The starting design is a 91-residue helical minibinder against the copper resistance protein CopC from Alphaproteobacteria.

Target sequence: MNGLTSMNRLAFARYLTIALLTGVTTLYLAAAAMAHSPLSKSMPADGETVSSTPAELQLQFRGEAKLVKLSLSQDGTDIPLGDSHLMQIATQHVVALPALSAGSFEVRWRALSADGHVIKGNFDFTVGE

Starting binder: NEKLLKFKRLYLLLAEFAEESEGKSREFFSQAAGIAKQYFIIFKIAIEDDDDGEEEYYYKLTRDSMKKELRPLFKKYGAEEYFDEVFADLN

Folding the sequences together gives this model.
Amino acid sequence: MNGLTSMNRLAFARYLTIALLTGVTTLYLAAAAMAHSPLSKSMPADGETVSSTPAELQLQFRGEAKLVKLSLSQDGTDIPLGDSHLMQIATQHVVALPALSAGSFEVRWRALSADGHVIKGNFDFTVGE
Amino acid sequence: NEKLLKFKRLYLLLAEFAEESEGKSREFFSQAAGIAKQYFIIFKIAIEDDDDGEEEYYYKLTRDSMKKELRPLFKKYGAEEYFDEVFADLN
Repeated sequence: MNGLTSMNRLAFARYLTIALLTGVTTLYLAAAAMAHSPLSKSMPADGETVSSTPAELQLQFRGEAKLVKLSLSQDGTDIPLGDSHLMQIATQHVVALPALSAGSFEVRWRALSADGHVIKGNFDFTVGE
Repeated sequence: NEKLLKFKRLYLLLAEFAEESEGKSREFFSQAAGIAKQYFIIFKIAIEDDDDGEEEYYYKLTRDSMKKELRPLFKKYGAEEYFDEVFADLN
């Protein structure tokens, strides 16, 4: 059973109208109007070989974006990152990393830009000995 | 996809209420519908090409994130008492 569908829609609308008339301020949804926001840079950079294990990933977008999905893999095996970094709107996203072994890594990401565009991509980096 | 349809039904219903409302109620429902539509898109792209069965995980994450963004809007418009009922389908 659908909660909204089972609700008396007319009674709901009337109650909300009365509640709104008694003390509500006007809300502006000002979505920041930005150009399409691809990933402008990352740390590690795409294709970079780093000599020491990075403690974090940094993803920089041109504008504000909400990071929806982020995966890290080594040799096709996913490395868990948790979710505390997801669903946050920011221009820079910093994601803590577990201890990584030497080798090659792929990062894949998906985001929703502040202007409503779906953006996605990937980059690679290598950890040397 | 049953979970994706729950998000879709929510934003479409809020958009319908906006079309049926005037003044502050219309402002509220329009903004709520816009936010709900964003989370429908977010869930859709989170589960796109998901063959490993993480659908339930992303469903809960997306639902809870949408609640976190919508609750202040309901409070601002004096609609907090309806919040749990609005989300009953997604809970």

Binder helix 2 lies across the target's strands, with I42 against V68, M87 and L112, and I45 against V68 and V118. On helix 3, L61 packs on target D83, L86 and M87. Binder Y39 and E69 hold target K66, E48 pairs with K120, and an aromatic cluster meets F12.

All structures and effects here come from computer prediction, not measurement. Each variant is built on and compared with the best design so far, and only improvements are kept.

### Variant 1: R9K + L73N

R9K + L73N is expected to give a weaker binder. Neither position holds a steady target contact before or after, so contacts don't explain the loss, though the binder does shift.

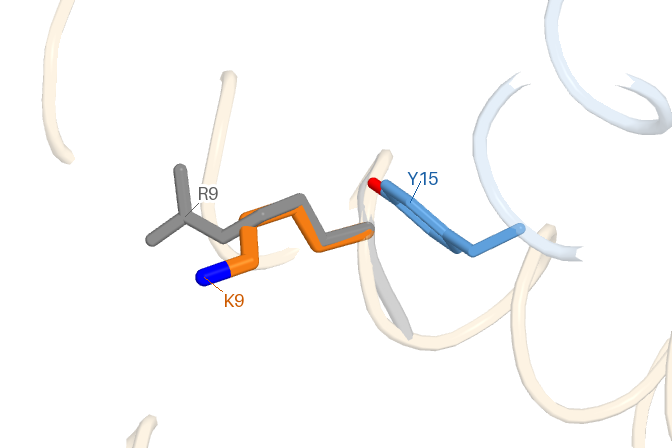
R9K near target Y15, with the old side chain gray, the new one orange and target residues blue. Only one of the repeated predictions is pictured each time, with dashes for its possible hydrogen bonds; only those that persist from model to model count as bonds in the text.

### Variant 2: I45L + A46K

I45L + A46K is predicted to destabilize the complex severely, leaving no reliable placement. I45 packed on target V68 and V118, while the backbones of I45 and A46 hydrogen-bonded to R110 and K69. Leucine's different branching may fit poorly, or the lysine may crowd and repel these basic residues.

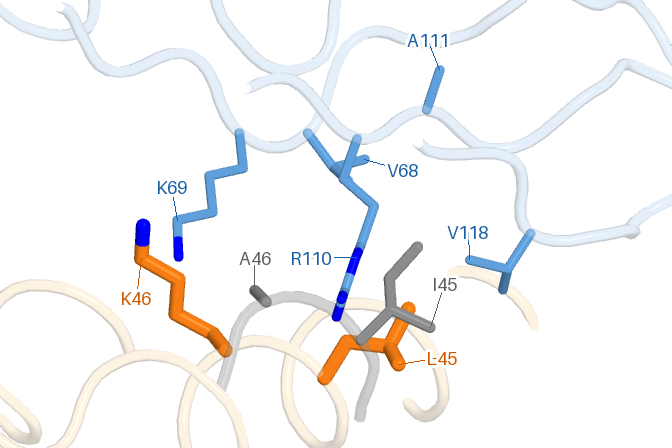
I45L + A46K with target V68, K69, R110, A111 and V118.

### Variant 3: S21N + F29Y

With S21N + F29Y, the design is expected to be a stronger binder, and both mutations carry forward. Loop position 21 has no steady contact either way. On helix 2, F29 packed on target F12, but Y29 loses that contact as the binder repositions. These contacts don't explain the gain.

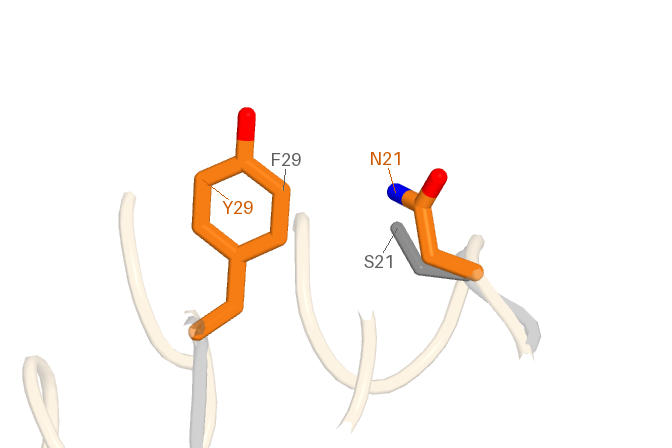
S21N + F29Y, with no target residue close enough to draw.

### Variant 4: K8L + Y77F

A much weaker binder is expected from K8L + Y77F, with no dependable binding arrangement. Neither original residue, on helices 1 and 3, steadily touched the target. Removing a charge and a hydroxyl might disturb the binder's own fold.

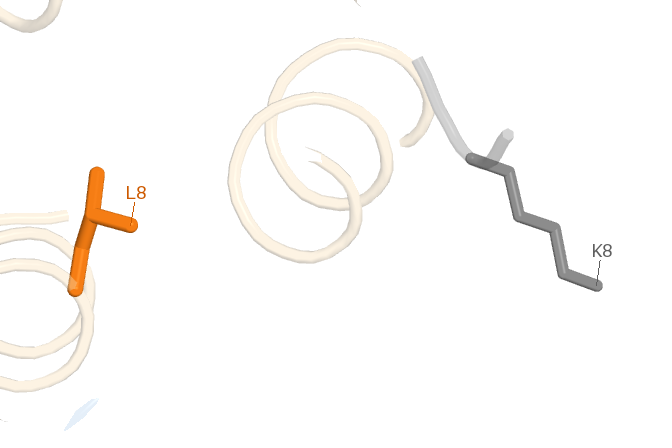
K8L, with no target residue in drawing range.

### Variant 5: F17T + S25D

F17T + S25D leaves predicted stability about the same and is not kept. Binder F17 has already left target F12, and neither position makes a steady contact before or after, which may explain the tolerance.

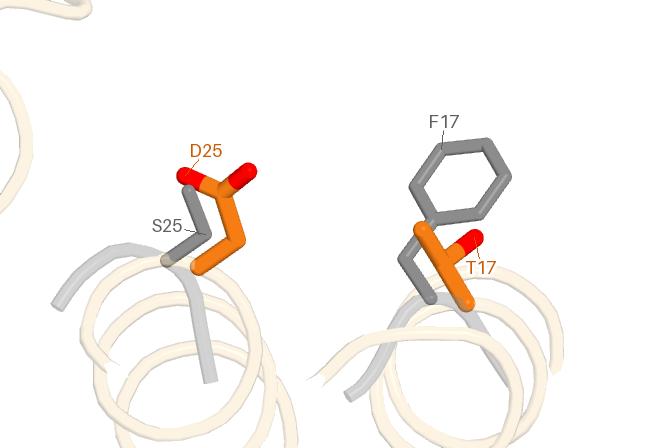
F17T + S25D, with no target residue near enough to show.

### Variant 6: Y39S + I45F

Y39S + I45F is predicted to be strongly destabilizing, and the binder finds no clear position. Serine is probably too short to replace Y39's hydrogen bond to target K66, and phenylalanine may overfill I45's space against V68 and V118. Either could be responsible.

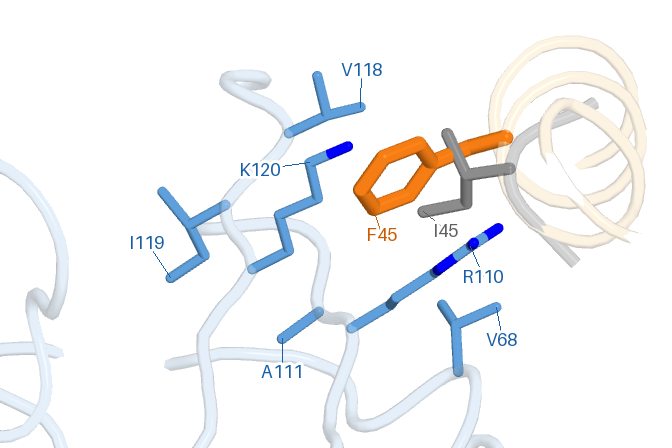
I45F with target V68, R110, A111, V118, I119 and K120.

### Variant 7: Y39V + E69A

Y39V + E69A is expected to make a far weaker binder, without a trustworthy docked structure. Y39 hydrogen-bonded to target K66, and E69 on helix 3 formed a salt bridge with it. Valine and alanine can do neither, likely stranding that charge.

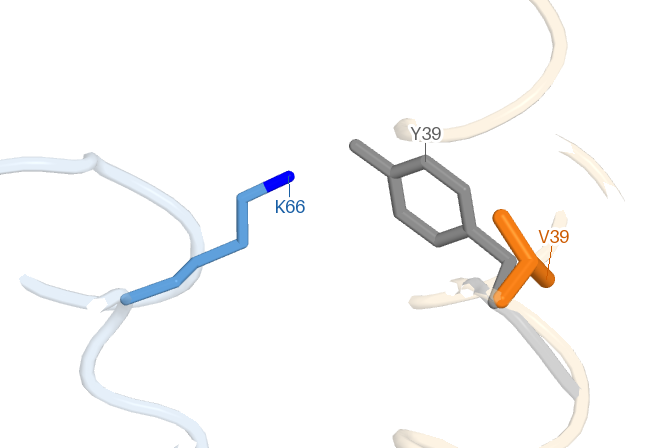
Y39V beside target K66.

### Variant 8: E48Q + D49W

The loop mutations E48Q + D49W are predicted to destabilize the complex. The binder shifts, and Q48 hydrogen-bonds to target R110 in place of E48's salt bridge with K120. W49 trades D49's salt bridge with R110 for packing on K69, R108 and R110. That packing apparently cannot repay two lost charge pairs.

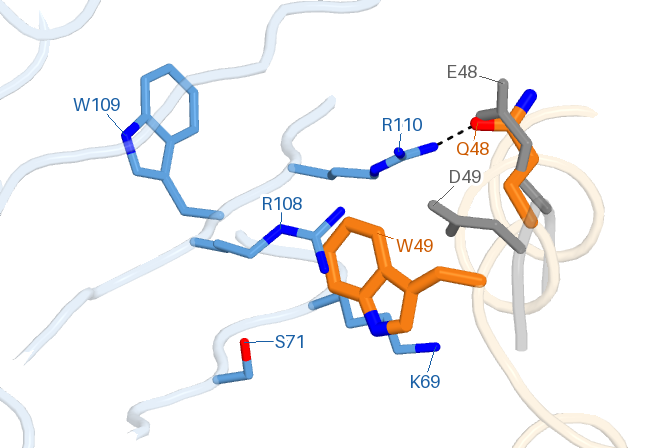
E48Q + D49W with target K69, S71, R108, W109 and R110.

### Variant 9: D50T + L61F

For D50T + L61F, the prediction is a much weaker binder with no settled placement. Loop residue D50 only grazed target K69, whereas L61 packed on D83, L86 and M87. An oversized ring at 61 seems the likelier cause.

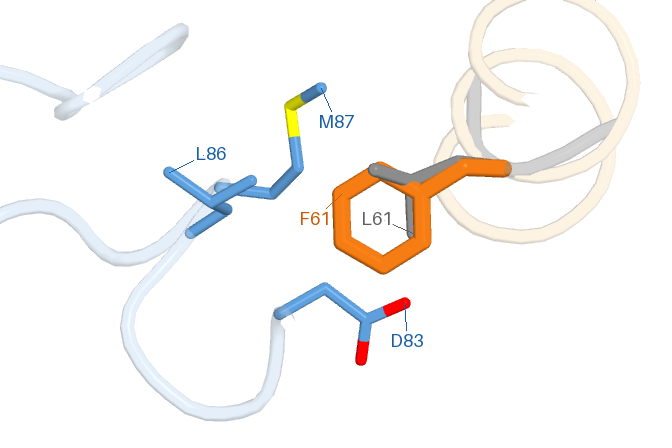
L61F with target D83, L86 and M87.

### Variant 10: D50Y + L61F

D50Y + L61F is also predicted to destabilize the complex greatly, again leaving its geometry uncertain. Changing the replacement at 50 rescues nothing, which adds to the suspicion of F61. Both variants remove D50's charge near target K69, however, so the cause isn't isolated.

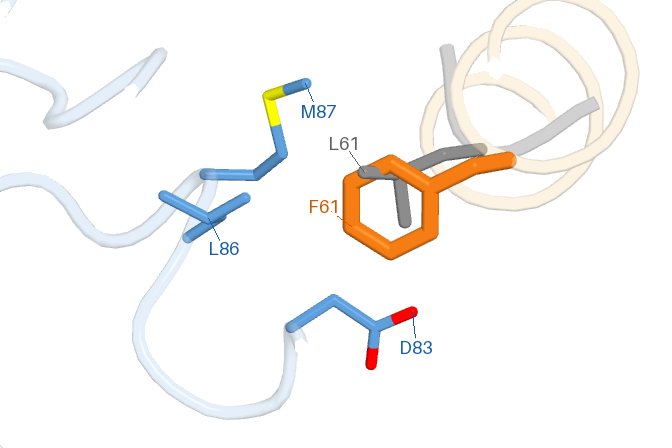
L61F beside target D83, L86 and M87.

### Variant 11: K37Y + S65M

K37Y + S65M should make a far weaker binder, according to the prediction. Position 37 on helix 2 has no steady contact either way. M65 packs on target M87 as S65 did, but the binder moves, perhaps because the longer side chain pushes helix 3 away.

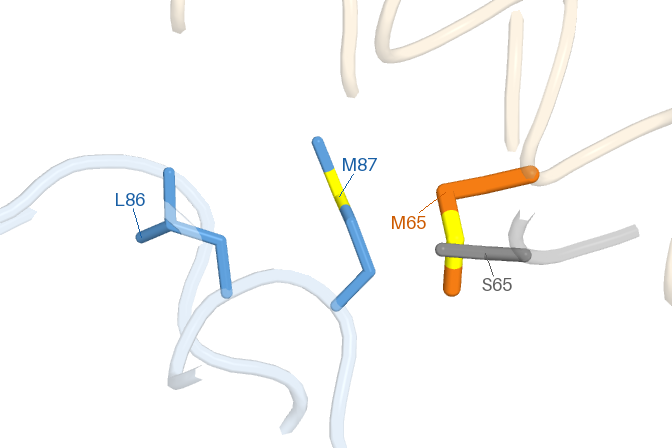
S65M with target L86 and M87.

### Variant 12: E48L + T62V

Destabilization is predicted for E48L + T62V. The binder shifts, and L48 gives up the salt bridge to target K120, only brushing R110. Position 62 skims M87 as either threonine or valine, so losing glutamate is the more plausible cause.

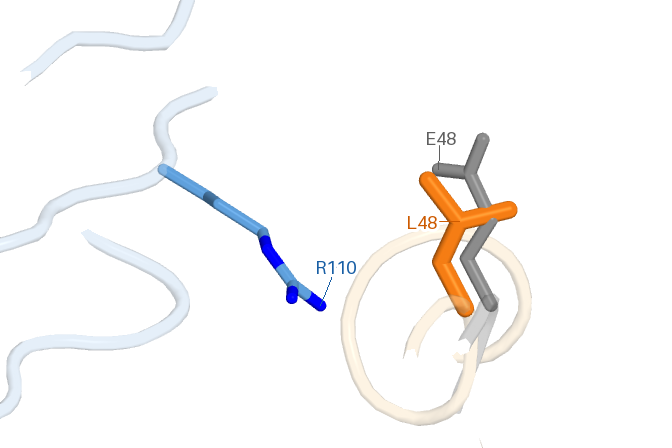
E48L beside target R110.

### Variant 13: L61H + S65Y

L61H + S65Y is expected to yield a much weaker binder, with no convincing fit. Both original helix 3 residues packed on target M87, and L61 also met D83 and L86. Two rings, one of them a polar histidine, probably suit this snug, largely hydrophobic patch poorly.

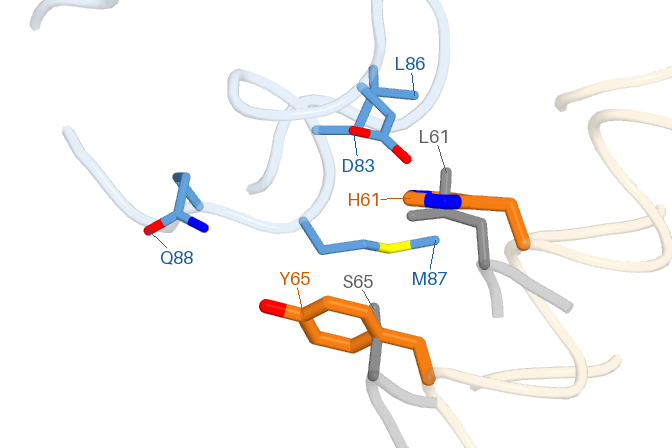
L61H + S65Y with target D83, L86, M87 and Q88.

### Variant 14: K44A + Y57K

K44A + Y57K is predicted to stabilize the complex and joins the best design so far. Position 44 has no steady contact either way. Y57 packed on and hydrogen-bonded to target D83, which K57 scarcely reaches. As the binder shifts, its D51 gains salt bridges to K69 and R110. These may explain the gain, though neither mutation can be credited alone.

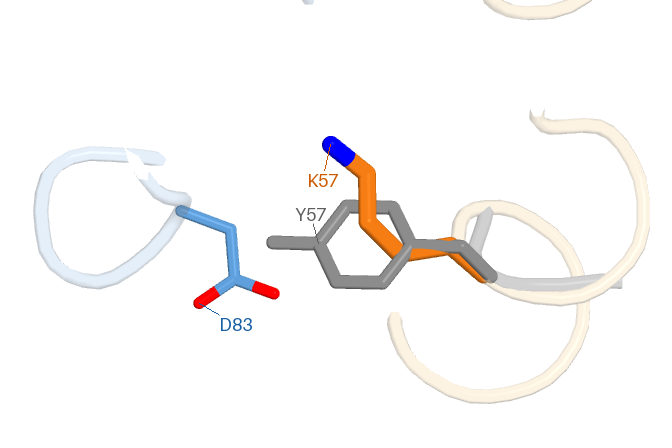
Y57K beside target D83.

### Variant 15: Y39F + D49M

With Y39F + D49M, a far weaker binder is expected. Lacking the hydroxyl, F39 loses the hydrogen bond to target K66. M49 packs on K69, R108 and R110, where D49 only brushed R110. The binder shifts, losing its Q38 packing on L112 and its D51 bridge to R110. Added hydrophobic contact again seems a poor trade for polar pairing.

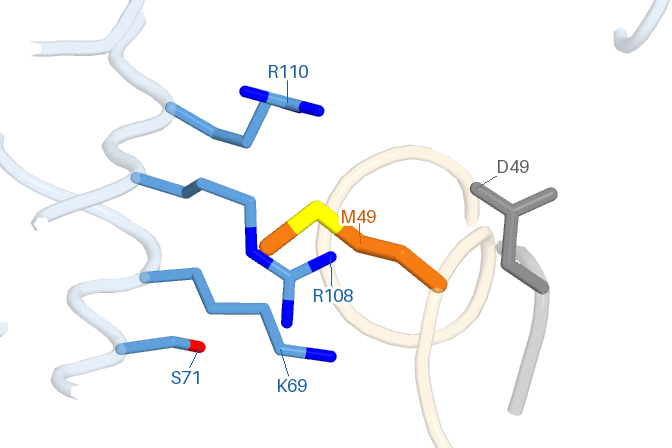
D49M with target K69, S71, R108 and R110.

### Variant 16: E48D + K57F

E48D + K57F is predicted to destabilize the complex. D48 keeps the salt bridge to target K120 and the backbone bond to R110, and F57 adds packing on D83 and L86. Yet the binder shifts and D51 loses R110. Either the shorter acid or the new ring could be displacing the loop.

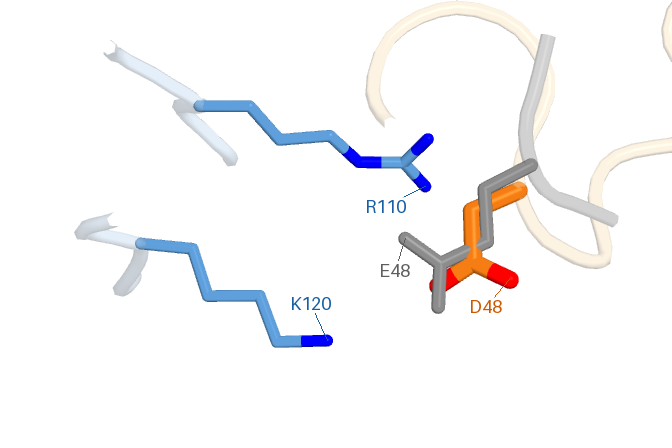
E48D with target R110 and K120.

### Variant 17: F28Y + E48Y

F28Y + E48Y is expected to be a weaker binder. Position 28 has no steady contact before or after. Y48 keeps the backbone bond to target R110 but cannot form the K120 salt bridge. In the shifted complex, binder D50 gains K69, but D51 loses K69 and R110, and E69 loses K66, a likely net cost.

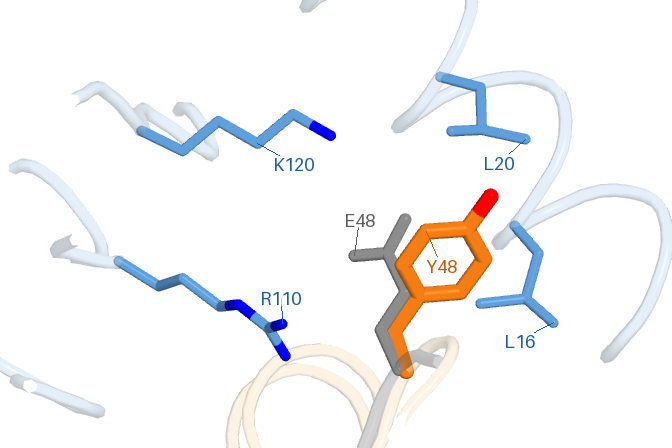
E48Y with target L16, L20, R110 and K120.

### The final design

The best design overall is variant 14, carrying S21N + F29Y + K44A + Y57K: NEKLLKFKRLYLLLAEFAEENEGKSREFYSQAAGIAKQYFIIFAIAIEDDDDGEEEKYYKLTRDSMKKELRPLFKKYGAEEYFDEVFADLN

It is expected to be a much stronger binder than the start, with a confidently modelled interface. Binder D51 bridges target K69, R108 and R110, and D52 also pairs with K69. The F12 contacts are gone: binder A79 and Y82 now pack on L4, and S25 hydrogen-bonds to the backbone of G3.

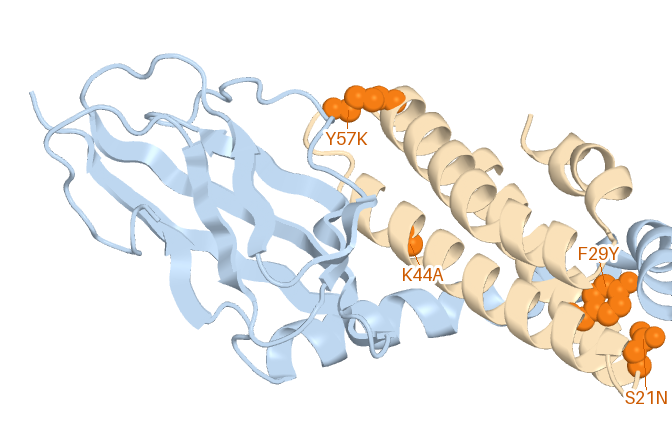
The final complex, with the target pale blue, the binder pale orange and mutated side chains as orange spheres.

### What this target wants

The predictions favor a compact hydrophobic center: binder I42, I45 and L61 against target V68, L86, M87, L112 and V118, flanked by small residues at 46 and 65. Around it, they favor polar partners for the target's basic residues: Y39's hydroxyl and E69 for K66, glutamate at 48 for K120, and aspartates at 51 and 52 for the patch around K69.

Since mutations came in pairs, single-position lessons remain inferences. Still, the predictions argue against rings at 45 or 61, bulk at 46 or 65, losing the tyrosine at 39, and replacing loop acids with hydrophobic residues, even when those add packing.